# Mutating an antibody Fv against a PAS domain-containing protein

The target, a PAS domain-containing protein from Pseudomonadota: MNNSKGIFFPMFKAPVQLSDLEYDVHKELFSYWDKIRGSKPMPSRTDFDPIDVPGLLTHISMVDIEPETGRYKYRLVGSETVTGVGEDYTGRYLDELPVMSGVIERYNWMLENKIPYLYRGQFIWSKKDYLDYCALNLPFSDDGVTVNIIMTGVVCFLSNHTERQYPRKR

The starting Fv, numbered sequentially along each chain: VH: EVQLVESGGGLVQPGRSLRLSCAASGFYVFDFSMHWVRQVPGKGLEWVSGIRAFNEKPGYVKSVKGRFTISRDNAKNSLYLQMNSLRAEDTALYYCVKYSYYYRGSYTLASWGQGTLVTVSS VL: DIQMTQSPSTLSASVGDRVTITCRASQSIKDALAWYQQKPGKAPKFLIYKASNLARGTPSRFSGSGDGTEFSLTISSLQPDDFATYYCLEQHSKPFTFGQGTKVEIK

This is the structural model for those sequences.
């Protein structure tokens, strides 16, 4: 955790190793993602089966990348994310949500690099300023080249820092 | 509210160095592509340098490459431009600019500071 | 590097006039062109993206057109608030290149 002397810093880690993961939810999800892809660079949509990970489903969000437009659209938003954000964005386009501009930057990075990344941040738009989150982001591809789905596992936790560098206005 | 405040401009002799700073609020500079754009007084705009989100690969206009270095500091939420071997033609108002996703696959230089003036003169 | 040629350099017009400003690129930039407005002592303001799409808050009297190498900005009925300098910007490849600007002045 990059919280020296109570100042929050956002963190981005790629590539991801199992040893980078602090939370059991992320360890389980990363291990599953790695298992179902086998020798492929990324698993396909049909490699994923929710029956295999029933305890993780509330932590999972899924985003489709539309082939014709390249736009990001929520297929599914996990209840952990809904609790942190305060709204369920299922069915919404990310580019119609100004608060998602940072997420779009990270997703564009993933489409170029085609590997998992780990991000630690705050809910900037939320009134829950005592919460940080850690998001594991995992790419899916049907052809092994083009990312067509992004799966995110979110864990929220109490902040242990006393100051925020340019937080939301209250 | 996104705000960008530049500082560190001034009068310097040719061949000397200056470091420009840009303090940001309302967002984390680490998460976005950040840019410097300059404007010679009474003249047009020139893109100078950019650094991608997550401190990836910086870029420079040819006339400053090797002399200028763009960087950022996450702890201070600030963007920097280190300007070495300054020349008279570097005299300009320097803007700090947030480059961000806007809509339907497009990016733009959407948020600008008010600029900091650099004058390079004997 | 891409060269952007903007014309005219200065344009004198009256309130209510139709005003057209052009930009030409030295090579195809597809639709990767933006338009900016700048008033004295202020930072540039974003008006149009992807050649023809109005930014939020841009009045409907503004329109953009073009693709490839030839682009234009039109103000259908000039208002007092529109007297400013206008810049095109190509965002096709780094380094990004601005046009030299067009100052729209009151006649």
């Amino acid at each position: 955790m990059n919280n020296s002397k109570g100042i929050f810093f956002p963190m981005f880690k790629a590539p991801v190793q199992l040893s980078d993961l602090e939370y059991d939810v992320h360890k389980e999800l990363f291990s599953y993602w790695d298992k179902i892809r086998g020798s492929k660079p990324m698993p396909s949509r049909t490699d994923f089966d929710p029956i295999d990970v029933p305890g993780l489903l509330t932590h999972i969000s899924m985003v489709d990348i539309e082939p014709e437009t390249g736009r990001y659209k929520y297929r599914l938003v996990g209840s952990e994310t809904v609790t942190g954000v305060g709204e369920d964005y299922t069915g919404r386009y990310l580019d119609e949500l100004p608060v998602m501009s940072g997420v779009i930057e990270r997703y564009n990075w993933m489409l170029e690099n085609k590997i998992p990344y780990l991000y630690r941040g705050q809910f900037i738009w939320s009134k829950k300023d005592y919460l940080d989150y850690c998001a594991l982001n995992l790419p899916f591809s049907d052809d092994g080249v083009t990312v067509n789905i992004i799966m995110t596992g979110v864990v929220c936790f109490l902040s242990n820092h006393t100051e925020r560098q340019y937080p939301r206005k209250r | 509210e996104v705000q960008l405040v530049e500082s560190g401009g001034g009068l310097v002799q040719p061949g000397r160095s200056l470091r420009l700073s840009c303090a940001a609020s309302g967002f984390y500079v680490f998460d976005f592509s950040m840019h410097w754009v300059r404007q010679v007084p009474g003249k047009g705009l020139e893109w100078v340098s950019g650094i991608r989100a997550f401190n990836e690969k910086p870029g420079y206009v040819k006339s400053v490459k090797g002399r200028f270095t763009i960087s950022r500091d996450n702890a201070k939420n600030s963007l920097y431009l280190q300007m070495n071997s300054l020349r008279a033609e570097d005299t300009a108002l320097y803007y700090c600019v947030k480059y961000s996703y806007y809509y339907r696959g497009s990016y733009t230089l959407a948020s600008w500071g008010q600029g900091t003036l650099v004058t390079v003169s004997s | 590097d891409i060269q952007m040629t903007q014309s005219p350099s200065t344009l004198s017009a009256s309130v209510g006039d139709r005003v057209t400003i052009t930009c030409r690129a030295s090579q195809s930039i597809k639709d990767a062109l933006a338009w900016y407005q700048q008033k004295p002592g202020k930072a540039p303001k974003f008006l149009i993206y992807k050649a023809s799409n109005l930014a939020r808050g841009t009045p409907s009297r503004f329109s953009g057109s073009g693709d490839g190498t030839e682009f234009s900005l039109t103000i259908s009925s000039l208002q007092p608030d529109d007297f400013a300098t206008y810049y095109c910007l190509e965002q096709h490849s780094k380094p990004f290149t601005f046009g030299q600007g067009t100052k729209v002045e009151i006649k």

Every complex here is a model, and every binding outcome is a prediction drawn from it rather than a measurement.

## The heavy-chain loops

The first step evaluates aspartate in place of heavy Tyr28, and the result is a far looser predicted binder than the starting baseline. The tyrosine lies against target Phe8, Pro10, Ile124 and Gln165 and hydrogen-bonds to Gln122. With aspartate, no reliable pose emerges. A short, charged side chain probably cannot cover this largely nonpolar patch.

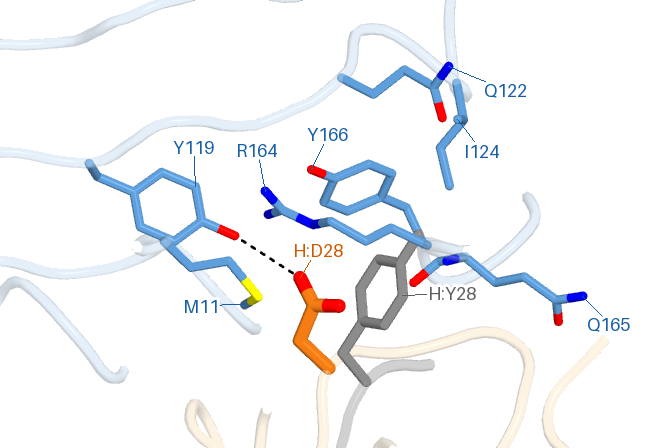
Aspartate in place of heavy Tyr28 near target Gln122, Ile124 and Gln165, with the old side chain gray, the new one orange and target residues blue. These views use one predicted model apiece and draw its polar contacts as dashes; a bond that most other predictions lack is treated as absent in the text.

With serine in place of heavy Tyr107, predicted binding moves upward, and this becomes the baseline. The tyrosine hydrogen-bonds to target Glu105 and Asn108, whereas serine makes no lasting contact. Meanwhile, heavy framework Asn74 picks up target Phe9 and Gln165. Removing the ring may let the Fv settle better.

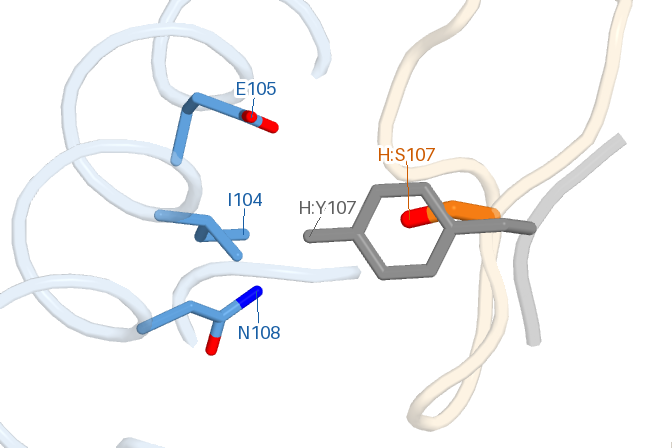
Serine in place of heavy Tyr107, with target Ile104, Glu105 and Asn108.

Tyrosine in place of heavy Phe32, together with lysine in place of heavy Arg52, is expected to make the binder far inferior to the baseline. Phe32 rests on target Ser101 and Gly102, and Arg52 forms a salt bridge with target Glu112. Although both mutations are conservative, the variant has no dependable pose, and either could be responsible.

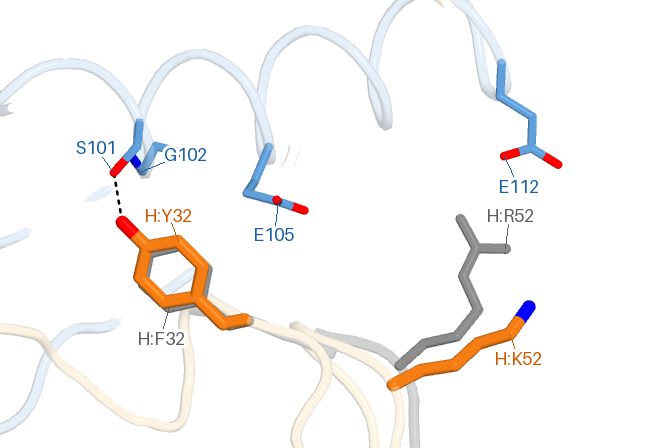
Tyrosine in place of heavy Phe32 and lysine in place of heavy Arg52, with target Ser101, Gly102, Glu105 and Glu112.

## CDR-H3 and its neighbors

The variant with serines in place of heavy Tyr101 and Ala110 looks like a better binder in the model, and both are carried forward. Tyr101 leans on target Asp95 and Ile104; its replacement hydrogen-bonds to target Glu105 and Asn108, while heavy Tyr102 takes over Asp95. Position 110 makes no steady contact either way. A small hydroxyl plausibly suits this polar helix face, though the step does not separate the two mutations.

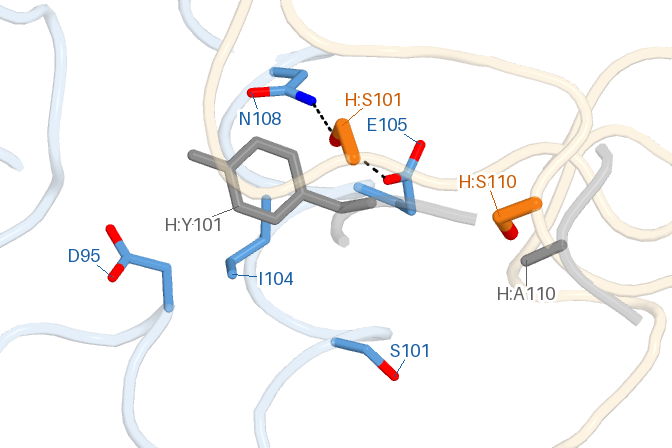
Serines in place of heavy Tyr101 and Ala110, with target Asp95, Ile104, Glu105 and Asn108.

Under serine in place of heavy Phe27 and valine in place of heavy Tyr103, the interface is predicted to become much weaker. Position 27 only grazes the target with either residue. Valine keeps the tyrosine's contact with target Arg71 but loses Gly70, and neighboring CDR-H3 residues give up contacts with target Asp95, Glu105 and Asn108. Either mutation might disturb loop shape, so the baseline stays.

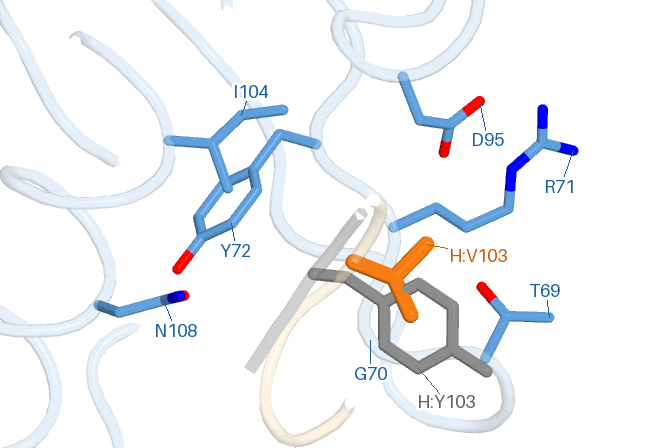
Valine in place of heavy Tyr103, with target Gly70, Arg71, Asp95 and Asn108.

## The aromatic residues of CDR-H1

Next comes valine in place of heavy Phe30, which gives a looser predicted binder than the baseline. The phenyl ring spans target Pro10, Met11 and Phe12, but valine reaches only Pro10. Being hydrophobic seems insufficient without the size to cover all three.

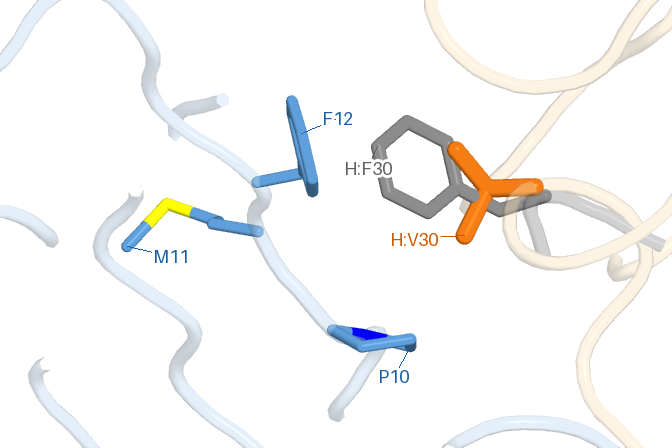
Valine in place of heavy Phe30, with target Pro10, Met11 and Phe12.

For asparagine in place of heavy Phe32, the direction of computed binding is downward. A ring lying across target Ser101, Gly102 and Glu105 is traded for a hydrogen bond to that serine, and CDR-H3 loses some of its hold on target Asp95, Glu105 and Asn108. Glycine leaves a helix surface exposed, which a flat ring probably covers better than a small amide.

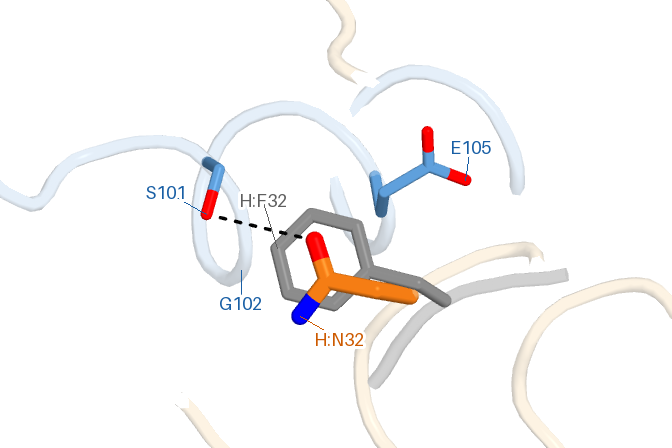
Asparagine in place of heavy Phe32, with target Ser101, Gly102 and Glu105.

Tyrosine in place of heavy Phe30, combined with glutamate in place of heavy Arg104, should leave the binder far inferior to the baseline. Tyrosine preserves the packing on target Pro10, Met11 and Phe12. Glutamate loses both the arginine's contact with target Leu111 and its backbone hydrogen bond to Asn108. That makes position 104 the likelier cause, although the added hydroxyl at position 30 could also carry a cost.

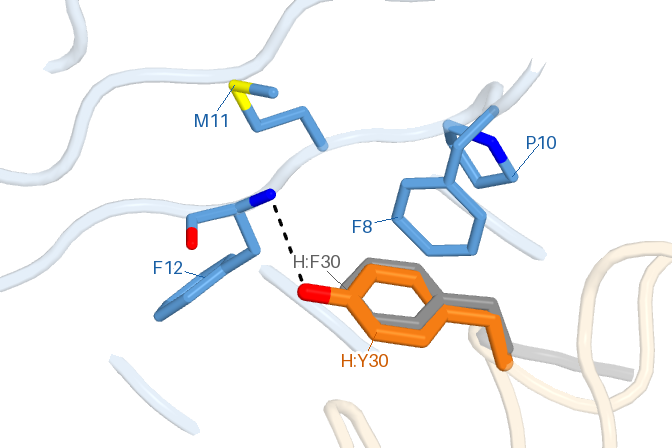
Tyrosine in place of heavy Phe30, with target Phe8, Pro10, Met11 and Phe12.

The variant with phenylalanines in place of heavy Tyr28 and Ser107 is modeled as a worse binder than the baseline. Phe28 retains the packing but has no hydroxyl for target Gln122. Phe107 meets target Asn108, while heavy Arg104 loses its bond to that residue and heavy Tyr102 leaves target Asp95. The missing hydroxyl, the renewed bulk at 107, or both may be to blame.

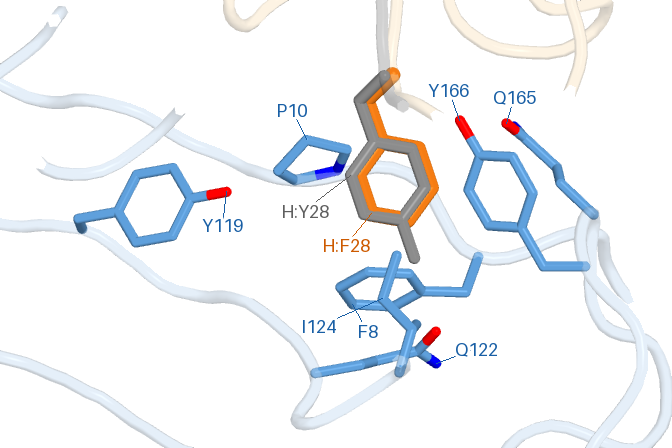
Phenylalanine in place of heavy Tyr28, with target Phe8, Pro10, Gln122 and Ile124.

## CDR-H3 and the CDR-H1 contact patches

With aspartate in place of heavy Tyr102 and glutamine in place of heavy Tyr103, the modeled interface becomes weaker. The tyrosines' contacts with target Asp95, Gly70 and Arg71 disappear, and Asp102 merely brushes target Ser101. Heavy Arg104 leaves target Asn108 and Leu111 and ends up near the like-charged Arg71. Repulsion between the new aspartate and target Asp95 could contribute to this rearrangement.

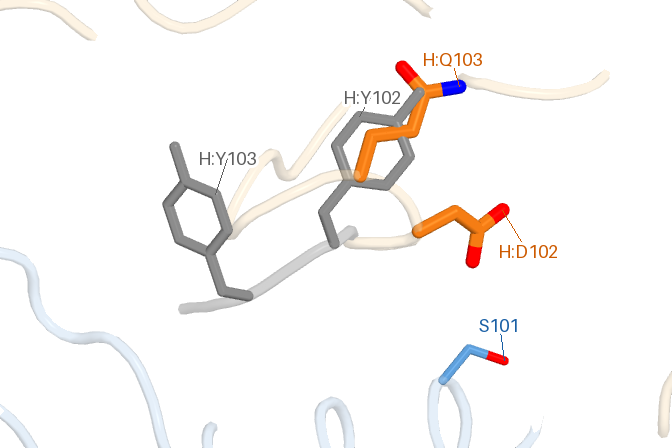
Aspartate in place of heavy Tyr102 and glutamine in place of heavy Tyr103, with target Ser101 and the old binder laid onto the new pose.

This step tests threonine in place of heavy Phe30, and the binder is predicted to be looser than the baseline. Of target Pro10, Met11 and Phe12, threonine reaches just the proline, and only faintly. Like valine, it appears too short for the patch.

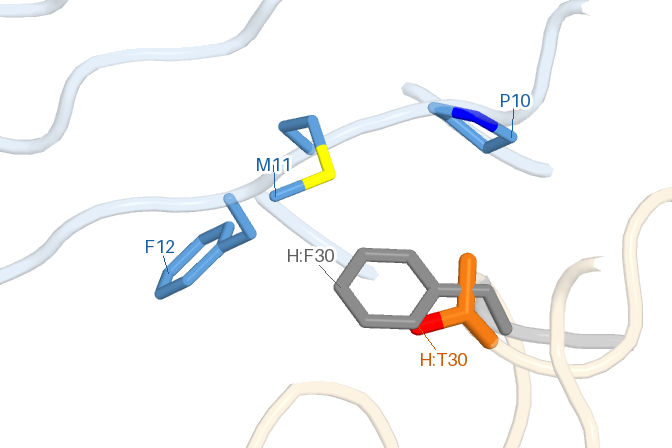
Threonine in place of heavy Phe30, with target Pro10, Met11 and Phe12.

Proline in place of heavy Tyr99, along with serine in place of heavy Tyr103, sends predicted binding upward, and both join the baseline. Tyr99 hardly touches target Glu105, and proline makes no steady contact. Ser103 gives up packing on target Gly70 and Arg71 for a backbone hydrogen bond to Asn108. Heavy Ser33 now bonds to target Glu105, and heavy Ser101 shifts toward target Ser101 and Ile104. The pair may reshape the loop to fit the helix, but neither mutation can be credited alone.

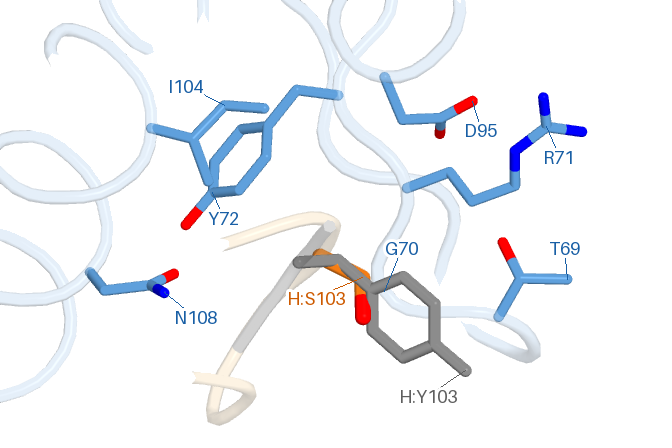
Serine in place of heavy Tyr103, with target Gly70, Arg71 and Asn108.

Glutamate in place of heavy Ser106 leaves the binder on par with the baseline in predicted binding, so serine stays. Both residues bond to target Asn108 through the backbone, which likely explains the tolerance. A new contact between heavy Arg104 and target Ile65 brings no evident benefit.

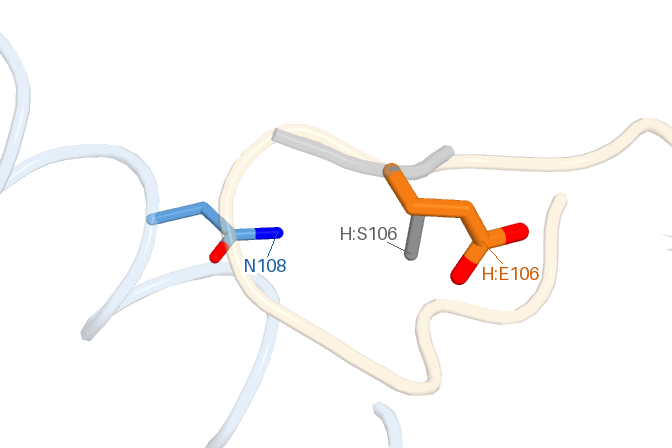
Glutamate in place of heavy Ser106, with target Asn108.

The variant with asparagine in place of heavy Phe32 and aspartate in place of heavy Arg104 is computed to be a far worse binder. In the baseline, Phe32 covers target Ser101 and Gly102, while Arg104 bonds to the backbone of target Pro67 and Gly70 and lies against Leu111. The variant yields no trustworthy pose. Asn32 alone was unfavorable on an earlier baseline, and a short acid at 104 probably compounds the loss.

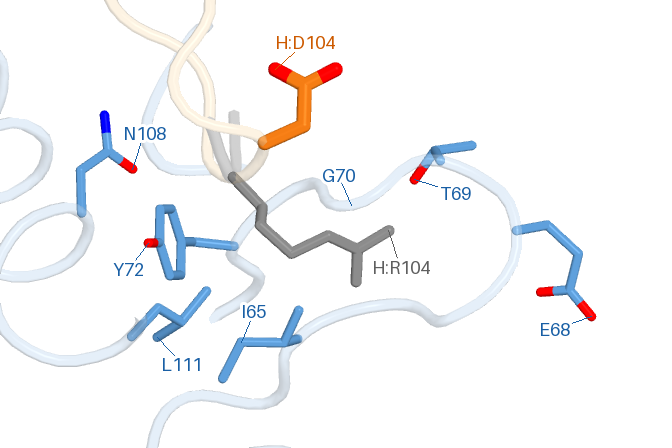
Aspartate in place of heavy Arg104, with target Ile65, Gly70, Asn108 and Leu111.

## The whole interface

The best design carries heavy Pro99, Ser101, Ser103, Ser107 and Ser110. It has a confidently modeled interface and is predicted to bind far better than the start.

Its sequence: VH: EVQLVESGGGLVQPGRSLRLSCAASGFYVFDFSMHWVRQVPGKGLEWVSGIRAFNEKPGYVKSVKGRFTISRDNAKNSLYLQMNSLRAEDTALYYCVKPSSYSRGSSTLSSWGQGTLVTVSS VL: DIQMTQSPSTLSASVGDRVTITCRASQSIKDALAWYQQKPGKAPKFLIYKASNLARGTPSRFSGSGDGTEFSLTISSLQPDDFATYYCLEQHSKPFTFGQGTKVEIK

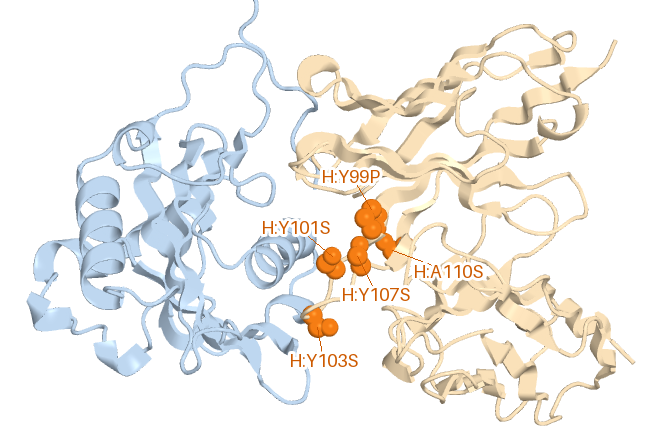
The whole final complex, with the target pale blue, the binder pale orange and side chains that differ from the start as orange spheres.

The predictions favor aromatic rings in CDR-H1: heavy Tyr28 against target Phe8, Pro10 and Ile124, Phe30 across target Pro10 to Phe12, and Phe32 over target Gly102. Heavy Asp31 pairs with target Arg106, and heavy Phe54 rests on target Phe12 and Trp109, though neither was varied. The light chain adds only Arg56 against target Pro98.

In CDR-H3, the models favor small residues, with heavy serines at 101, 103 and 106 hydrogen-bonding to target Glu105 or Asn108, often through the backbone, and serine rather than a ring at 107. They also favor keeping heavy Tyr102 on target Asp95 and Arg104 reaching the target's Pro67–Gly70 loop. They argue against shrinking the rings at heavy 28, 30 and 32 and, on evidence from paired mutations only, against acids at heavy 102 and 104.